Scientist: The target is the DUF4258 domain-containing protein from Cryobacterium, with this sequence: MEFSTLQTTLPISDLEHAGRARKVAERLDDLRAHGRHGYTLANTLTVTVTVTGTNYVTIIDTLTKDQPK

The starting design is a 94-residue minibinder: SQQITLIVDFETDENGDYVLVADIKVQKYFFRVRKLVPEPTDETAERGTNMALDIILFLAMKSVAYGPGMDIRKVVREIEEKFGVEVDLKIENN

Backbone model:
Amino acid sequence: MEFSTLQTTLPISDLEHAGRARKVAERLDDLRAHGRHGYTLANTLTVTVTVTGTNYVTIIDTLTKDQPK
Amino acid sequence: SQQITLIVDFETDENGDYVLVADIKVQKYFFRVRKLVPEPTDETAERGTNMALDIILFLAMKSVAYGPGMDIRKVVREIEEKFGVEVDLKIENN
Repeated sequence: MEFSTLQTTLPISDLEHAGRARKVAERLDDLRAHGRHGYTLANTLTVTVTVTGTNYVTIIDTLTKDQPK
Repeated sequence: SQQITLIVDFETDENGDYVLVADIKVQKYFFRVRKLVPEPTDETAERGTNMALDIILFLAMKSVAYGPGMDIRKVVREIEEKFGVEVDLKIENN
């Protein structure tokens, strides 16, 4: 079984709406590319991050490929 | 998907040394990760945050690999060794 991970960081501010949309589109493209290589999405974690008063969201996708076994 | 909370901050220990503290809440588990740092700067906060996200990824991969039979205390020892940190684990009881 092979593992791959994707990490996507999303800005929270409304002023960064276009940046957030771009990050979501990039994640979708990455997931689709992994699917073409035989990966399956096994888990998605949504991490709410606070670092000394600054907030953002990180999405961690875990993908697995168990071909040819 | 699962929701995880990560809070990164600094504290000073009894000797006046700076400690990066990363609090990770996952389901019923609460991990307090502590690591000595030379100073509380934006750079050490960023490095500590990246380390904490790597720890979360390590937990996620172990959870997928072991499934429901995962030995959480063994995984904590693996985290302490791999990342050079001290971990205090609390399990929520009700």

Every structure and binding outcome here is computed, and none comes from measurement.

What does L6Y do to the binder?

Colleague: Predicted affinity is lower than for the starting design. Leu6, in the binder's first strand, makes backbone hydrogen bonds with target Thr48 and Thr50 and rests its side chain on Val49. With tyrosine, the binder has no reliable predicted placement, so I can only infer that the ring is too bulky here. The starting sequence remains the working design.

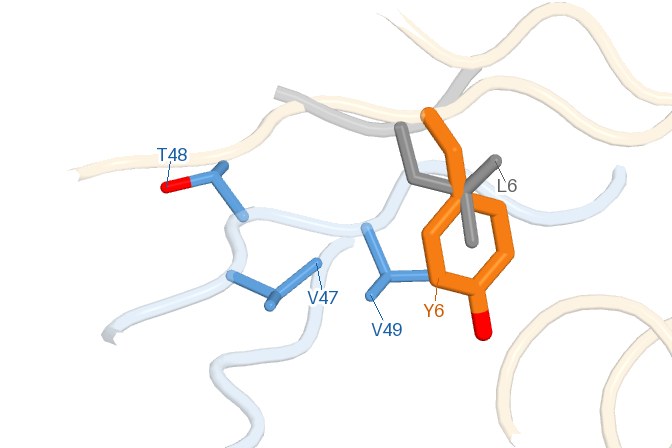
The L6Y change near target Val47, Thr48 and Val49, with the old side chain in gray, the new one in orange and target residues in blue. The close-ups each come from a single predicted structure, whose polar contacts are dashed; the discussion ignores those that don't recur across predictions.

Scientist: What about I4V, in the same strand?

Colleague: Predicted binding is greatly improved. Like isoleucine, valine lies against target Leu45 and Val47 and pairs its backbone with Thr46 and Thr48. Nearby, binder Ser1 gains a hydrogen bond to target Thr46. Removing a carbon may relieve crowding and let the paired strands settle together while preserving the hydrophobic contact. This mutant becomes the working design.

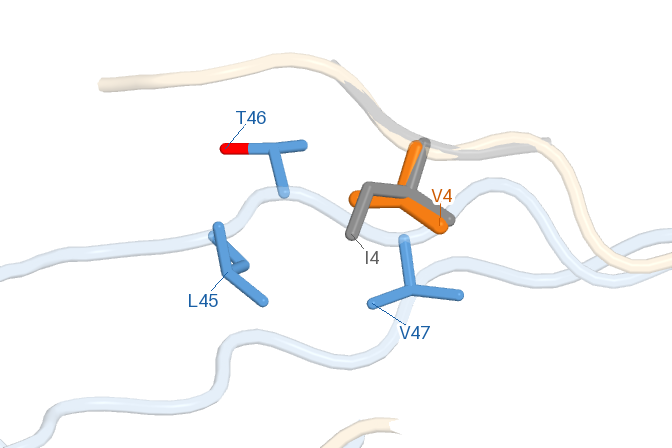
The I4V change beside target Leu45, Thr46 and Val47.

Scientist: How does I7E fare on that background?

Colleague: Predicted binding is essentially unchanged. Ile7, also in the binder's first strand, only grazes target Thr50, and glutamate does the same. Neighboring side chains in a strand point to opposite faces, so position 7 probably faces away from the surface Leu6 packs into and can tolerate a charge. Ile7 stays.

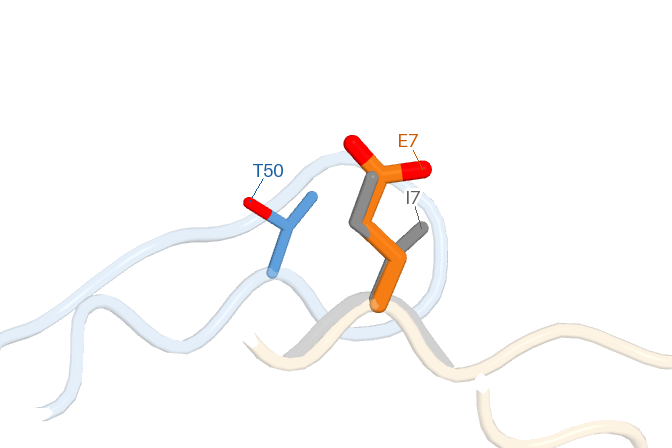
The I7E change next to target Thr50.

Scientist: And V26F, in the binder's second strand?

Colleague: It is predicted to stabilize the complex. Binder Val26 has no consistent contact with the target, whereas phenylalanine reaches target Leu45, which binder Val4 also touches. The larger hydrophobic side chain plausibly fills space beside the paired strands. The working design now carries I4V/V26F.

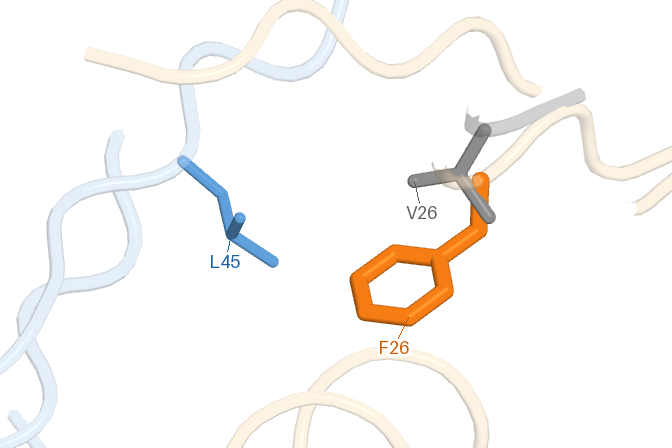
The V26F change shown with target Leu45.

Scientist: Back in the first strand, what happens with I7T?

Colleague: Predicted affinity is about the same. In the current working design, binder Ile7 sits against target Thr50, and the smaller, more polar threonine only brushes it. That contact seems to contribute little, and the change is not carried forward.

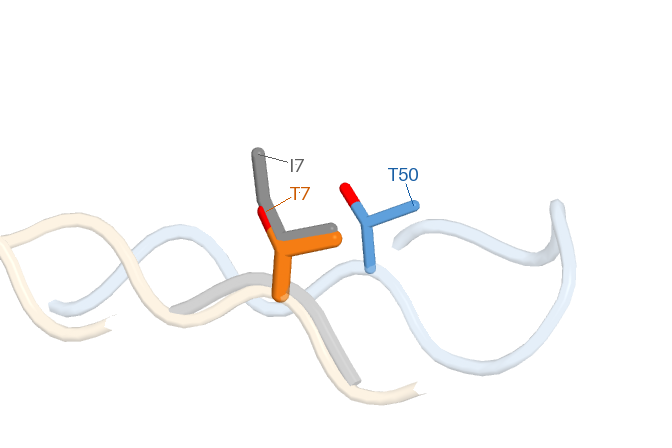
The I7T change alongside target Thr50.

Scientist: What does I7H give?

Colleague: Predicted binding is again effectively unchanged. Histidine leans on target Thr50 as isoleucine does. With acidic, small polar and aromatic replacements all behaving much like isoleucine, binder position 7 looks permissive. The working design keeps Ile7.

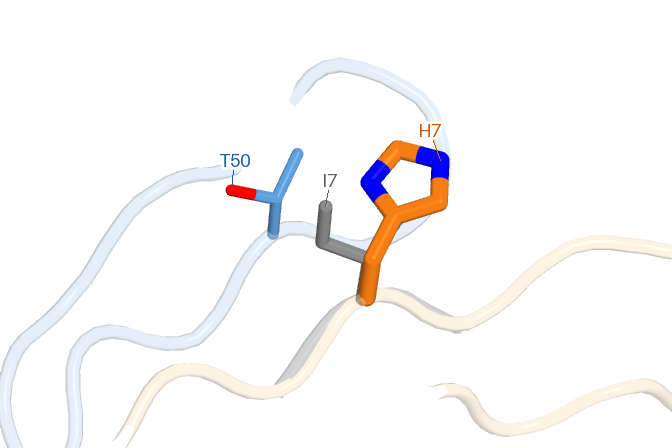
The I7H change near target Thr50.

Scientist: What about S1Q, in the loop at the binder's amino terminus?

Colleague: That is predicted to destabilize the complex. Serine touches target Thr44 and hydrogen bonds to Thr46, but so does glutamine, so the contacts don't explain the loss. One possibility is that a longer, more flexible side chain gives up more freedom to make the same bond. Ser1 is retained.

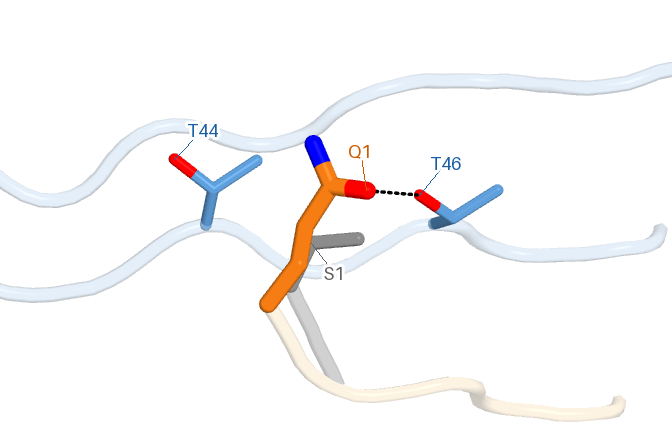
The S1Q change with target Thr44 and Thr46.

Scientist: Moving to the binder's first helix, how does L57K turn out?

Colleague: Predicted affinity is higher. Binder Leu57 contacts target Thr5 and Ile60. Lysine keeps those contacts and also reaches target Gln7, lying against it and forming a hydrogen bond. Its hydrocarbon stem can stand in for leucine while its amino group meets a polar partner, which probably accounts for the gain, even though binder Val64 loses touch with target Thr62. The working design becomes I4V/V26F/L57K.

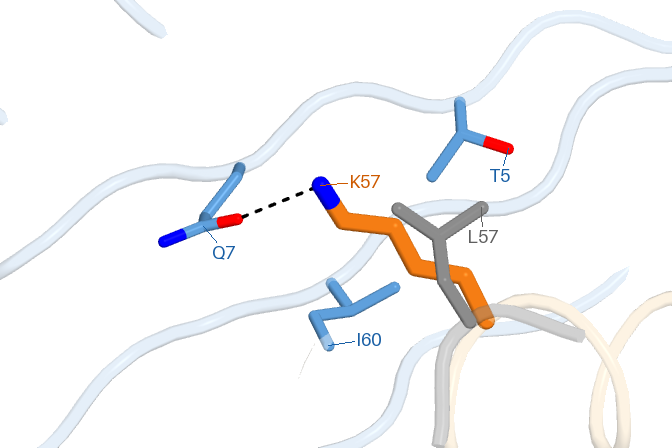
The L57K change among target Thr5, Gln7 and Ile60.

Scientist: What is the effect of V4A?

Colleague: Predicted binding stays about level with the working design. Alanine preserves the first strand's backbone bonds to target Thr46 and Thr48 but gives up valine's packing against Leu45 and Val47. Meanwhile, binder Val64 regains its contact with target Thr62. Taken with I4V, this suggests that avoiding crowding at position 4 matters more than side-chain contact. Val4 stays.

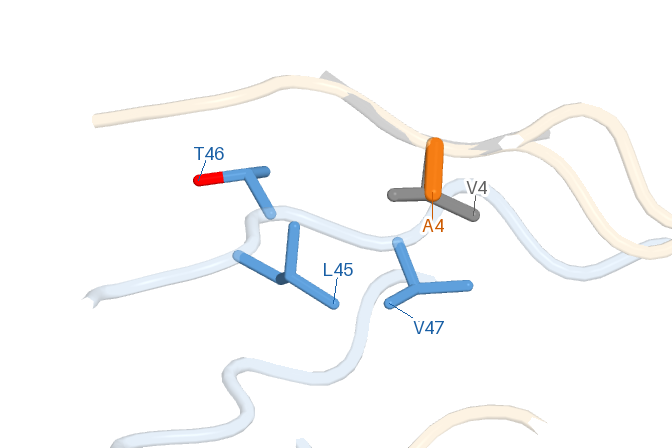
The V4A change beside target Leu45, Thr46 and Val47.

Scientist: How does the L6W mutant compare?

Colleague: Its predicted affinity is much lower. Tryptophan still meets target Val49 and keeps the backbone bond with Thr48, but leucine's backbone bond with Thr50 is gone. The disturbance runs along the strand: binder Ser1 loses its hydrogen bond to target Thr46, binder Gln3 comes away from that same residue, and binder Ile7 no longer rests on target Thr50. The large ring probably wedges the strands apart. Leu6 is kept.

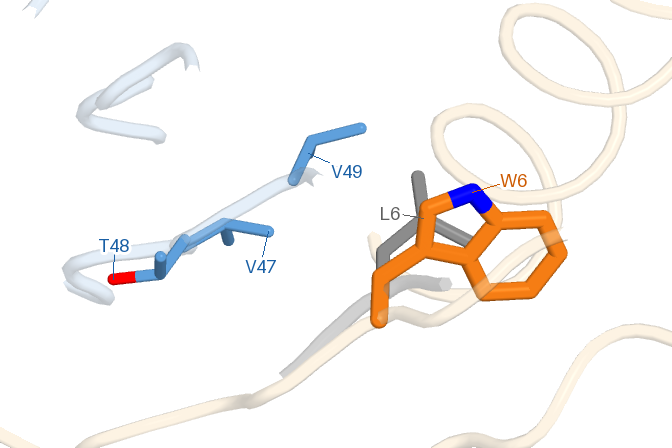
The L6W change near target Val47, Thr48 and Val49.

Scientist: And S1I, at the start of the chain?

Colleague: Predicted binding is reduced. Isoleucine maintains the contact with target Thr44 but has no hydroxyl to reproduce serine's hydrogen bond to Thr46. That loss may contribute, though glutamine keeps the bond and also does worse. Small size together with polarity may be what suits this spot, and the working design holds on to Ser1.

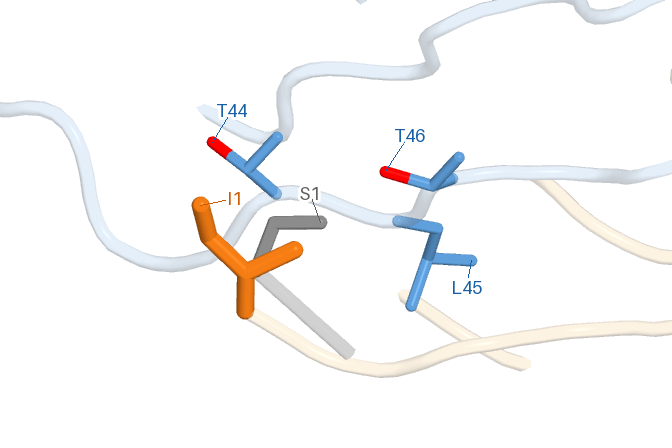
The S1I change next to target Thr44, Leu45 and Thr46.

Scientist: What happens with L6K?

Colleague: It is predicted to destabilize the complex severely. Where leucine bonds through its backbone to target Thr48 and Thr50 and covers Val49, lysine merely skims the threonines. Binder Ser1 and Gln3 lose their respective hydrogen bond and packing with target Thr46, and binder Gln2 loses its backbone pairing with target Thr44. A charge is probably costly in this hydrophobic setting. Along with the aromatic mutants, this points to a site that needs both moderate size and nonpolar character, so Leu6 remains.

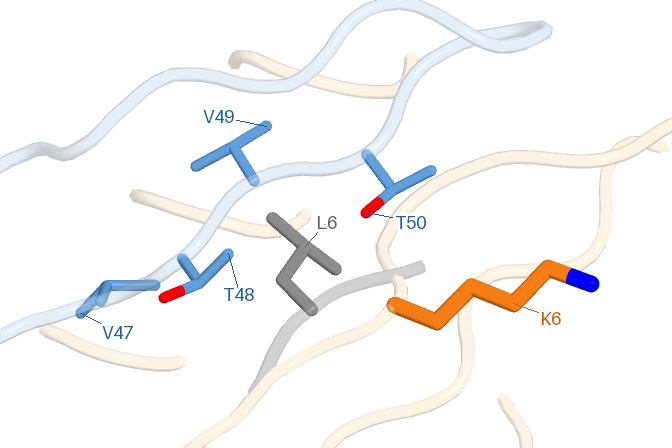
The L6K change with target Val47, Thr48, Val49 and Thr50.

Scientist: What about A45L, in the binder's first helix?

Colleague: There is no appreciable shift in predicted affinity. Alanine hardly reaches target Val51, and leucine makes fuller contact. However, binder Thr49 loses its own contact with that valine, while target Thr52 loses both its backbone bond to binder Val8 and its packing with binder Phe10. The new contact appears to be traded for existing ones, and the change is left out.

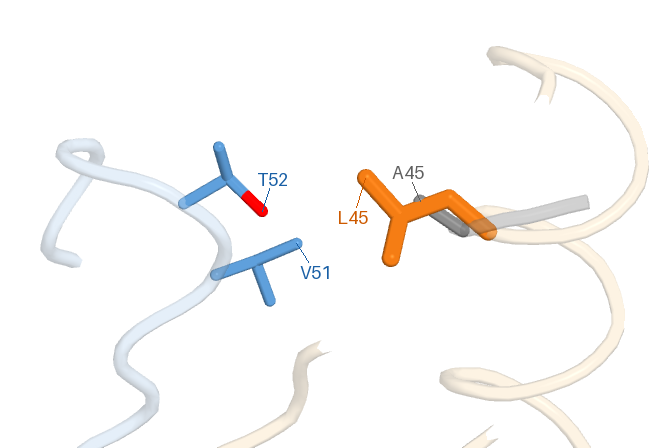
The A45L change beside target Val51 and Thr52.

Scientist: How does F26L do?

Colleague: Predicted binding is roughly unchanged. From the binder's second strand, phenylalanine presses against target Leu45, while leucine makes only glancing contact. Close packing there therefore may not be the whole reason V26F helps. A hydrophobic side chain larger than valine might be enough, perhaps by supporting the binder's own fold. Phe26 stays in the working design.

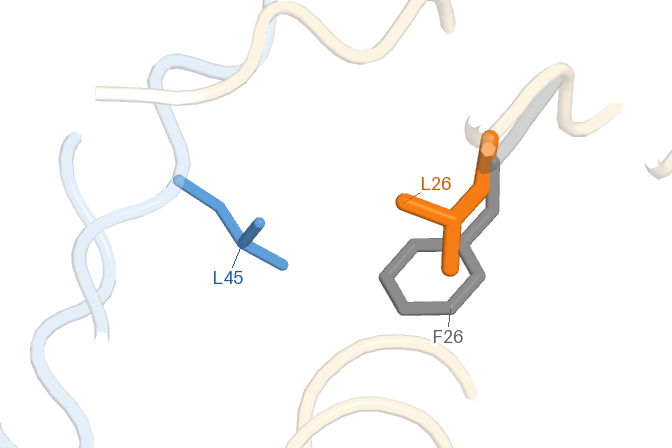
The F26L change alongside target Leu45.

Scientist: What does A65I do in the first helix?

Colleague: It leaves predicted affinity about where it is. Binder Ala65 scarcely touches target Phe3, and isoleucine settles against the ring. Binder Met61 and Val64 already contact that ring, so further hydrophobic cover may be redundant. Ala65 is retained.

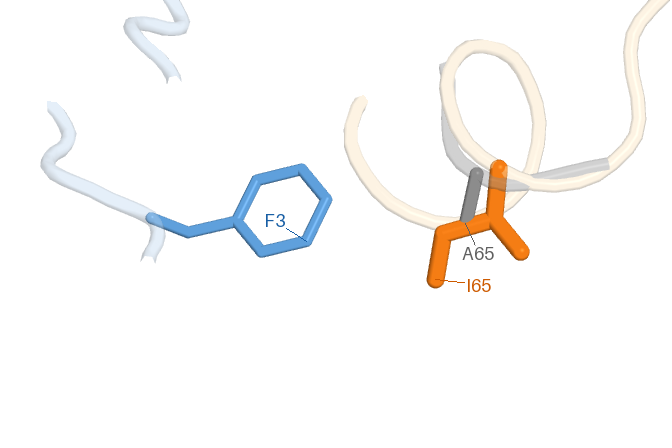
The A65I change near target Phe3.

Scientist: And I56V, in the same helix?

Colleague: It is predicted neither to stabilize nor to destabilize the complex noticeably. Binder Ile56 spans target Val47 and Ile60, whereas the shorter valine reaches only Ile60. Target Val47 still has binder Val4 against it, which may be why the loss is tolerated. The working design keeps Ile56.

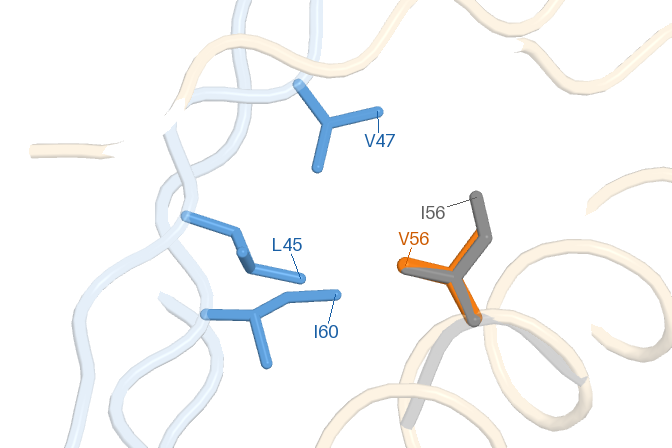
The I56V change among target Leu45, Val47 and Ile60.

Scientist: What about V8F, in the first strand?

Colleague: Predicted binding is much the same. Both side chains lie on target Val51, and the backbone bonds to Thr50 and Thr52 persist, although binder Phe10 loses contact with target Thr52. Position 8 seems to have room for a ring without breaking the strand pairing, but gains nothing from it. Val8 stays.

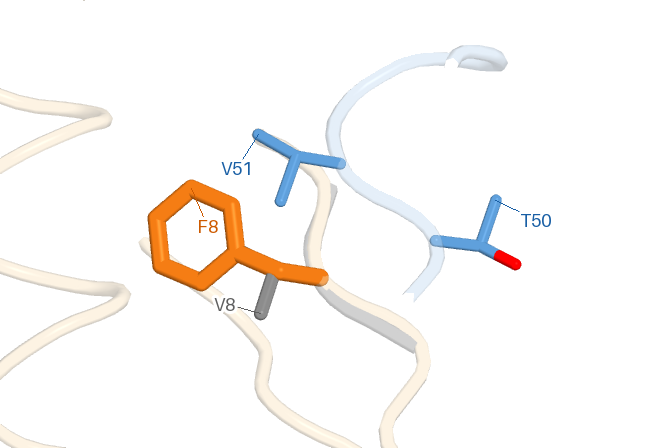
The V8F change with target Thr50 and Val51.

Scientist: Which design is best overall?

Colleague: The I4V/V26F/L57K mutant, whose predicted affinity is much higher than the starting design's and whose interface is modelled with confidence. Its sequence is: SQQVTLIVDFETDENGDYVLVADIKFQKYFFRVRKLVPEPTDETAERGTNMALDIIKFLAMKSVAYGPGMDIRKVVREIEEKFGVEVDLKIENN

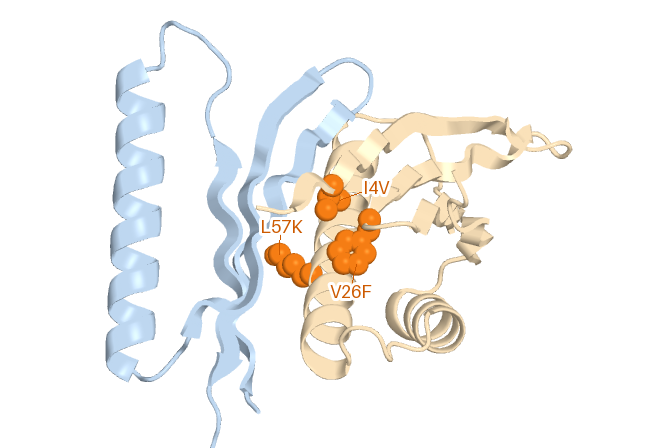
The whole final complex, with the target in pale blue, the binder in pale orange and the side chains changed by I4V/V26F/L57K as orange spheres.

Scientist: So what does this target want from a binder?

Colleague: The predictions favor a strand that pairs with the target from Thr44 to Thr52, using the backbone of binder positions 2, 4, 6 and 8. Side chains should let that pairing form undisturbed. That means a small residue such as valine or alanine at position 4, leucine at position 6 against target Val49, and a small polar serine at position 1 beside target Thr46.

Around that strand, they favor a large hydrophobic residue at binder position 26, near target Leu45. The helix covers the neighboring surface, with binder Ile56 on target Val47 and Ile60, and binder Met61 and Val64 on target Phe3. At binder position 57, lysine suits the mixed surface by combining nonpolar packing with a hydrogen bond to target Gln7.

The things to avoid are bulky aromatics or lysine at binder position 6, isoleucine at position 4, and larger residues such as glutamine or isoleucine at position 1. Position 7 accepts varied chemistry, while extra bulk at positions 8, 45 and 65 leaves predicted binding about the same. An added contact is therefore not enough to justify a change, and the largest predicted losses come with broken backbone pairing between the strands.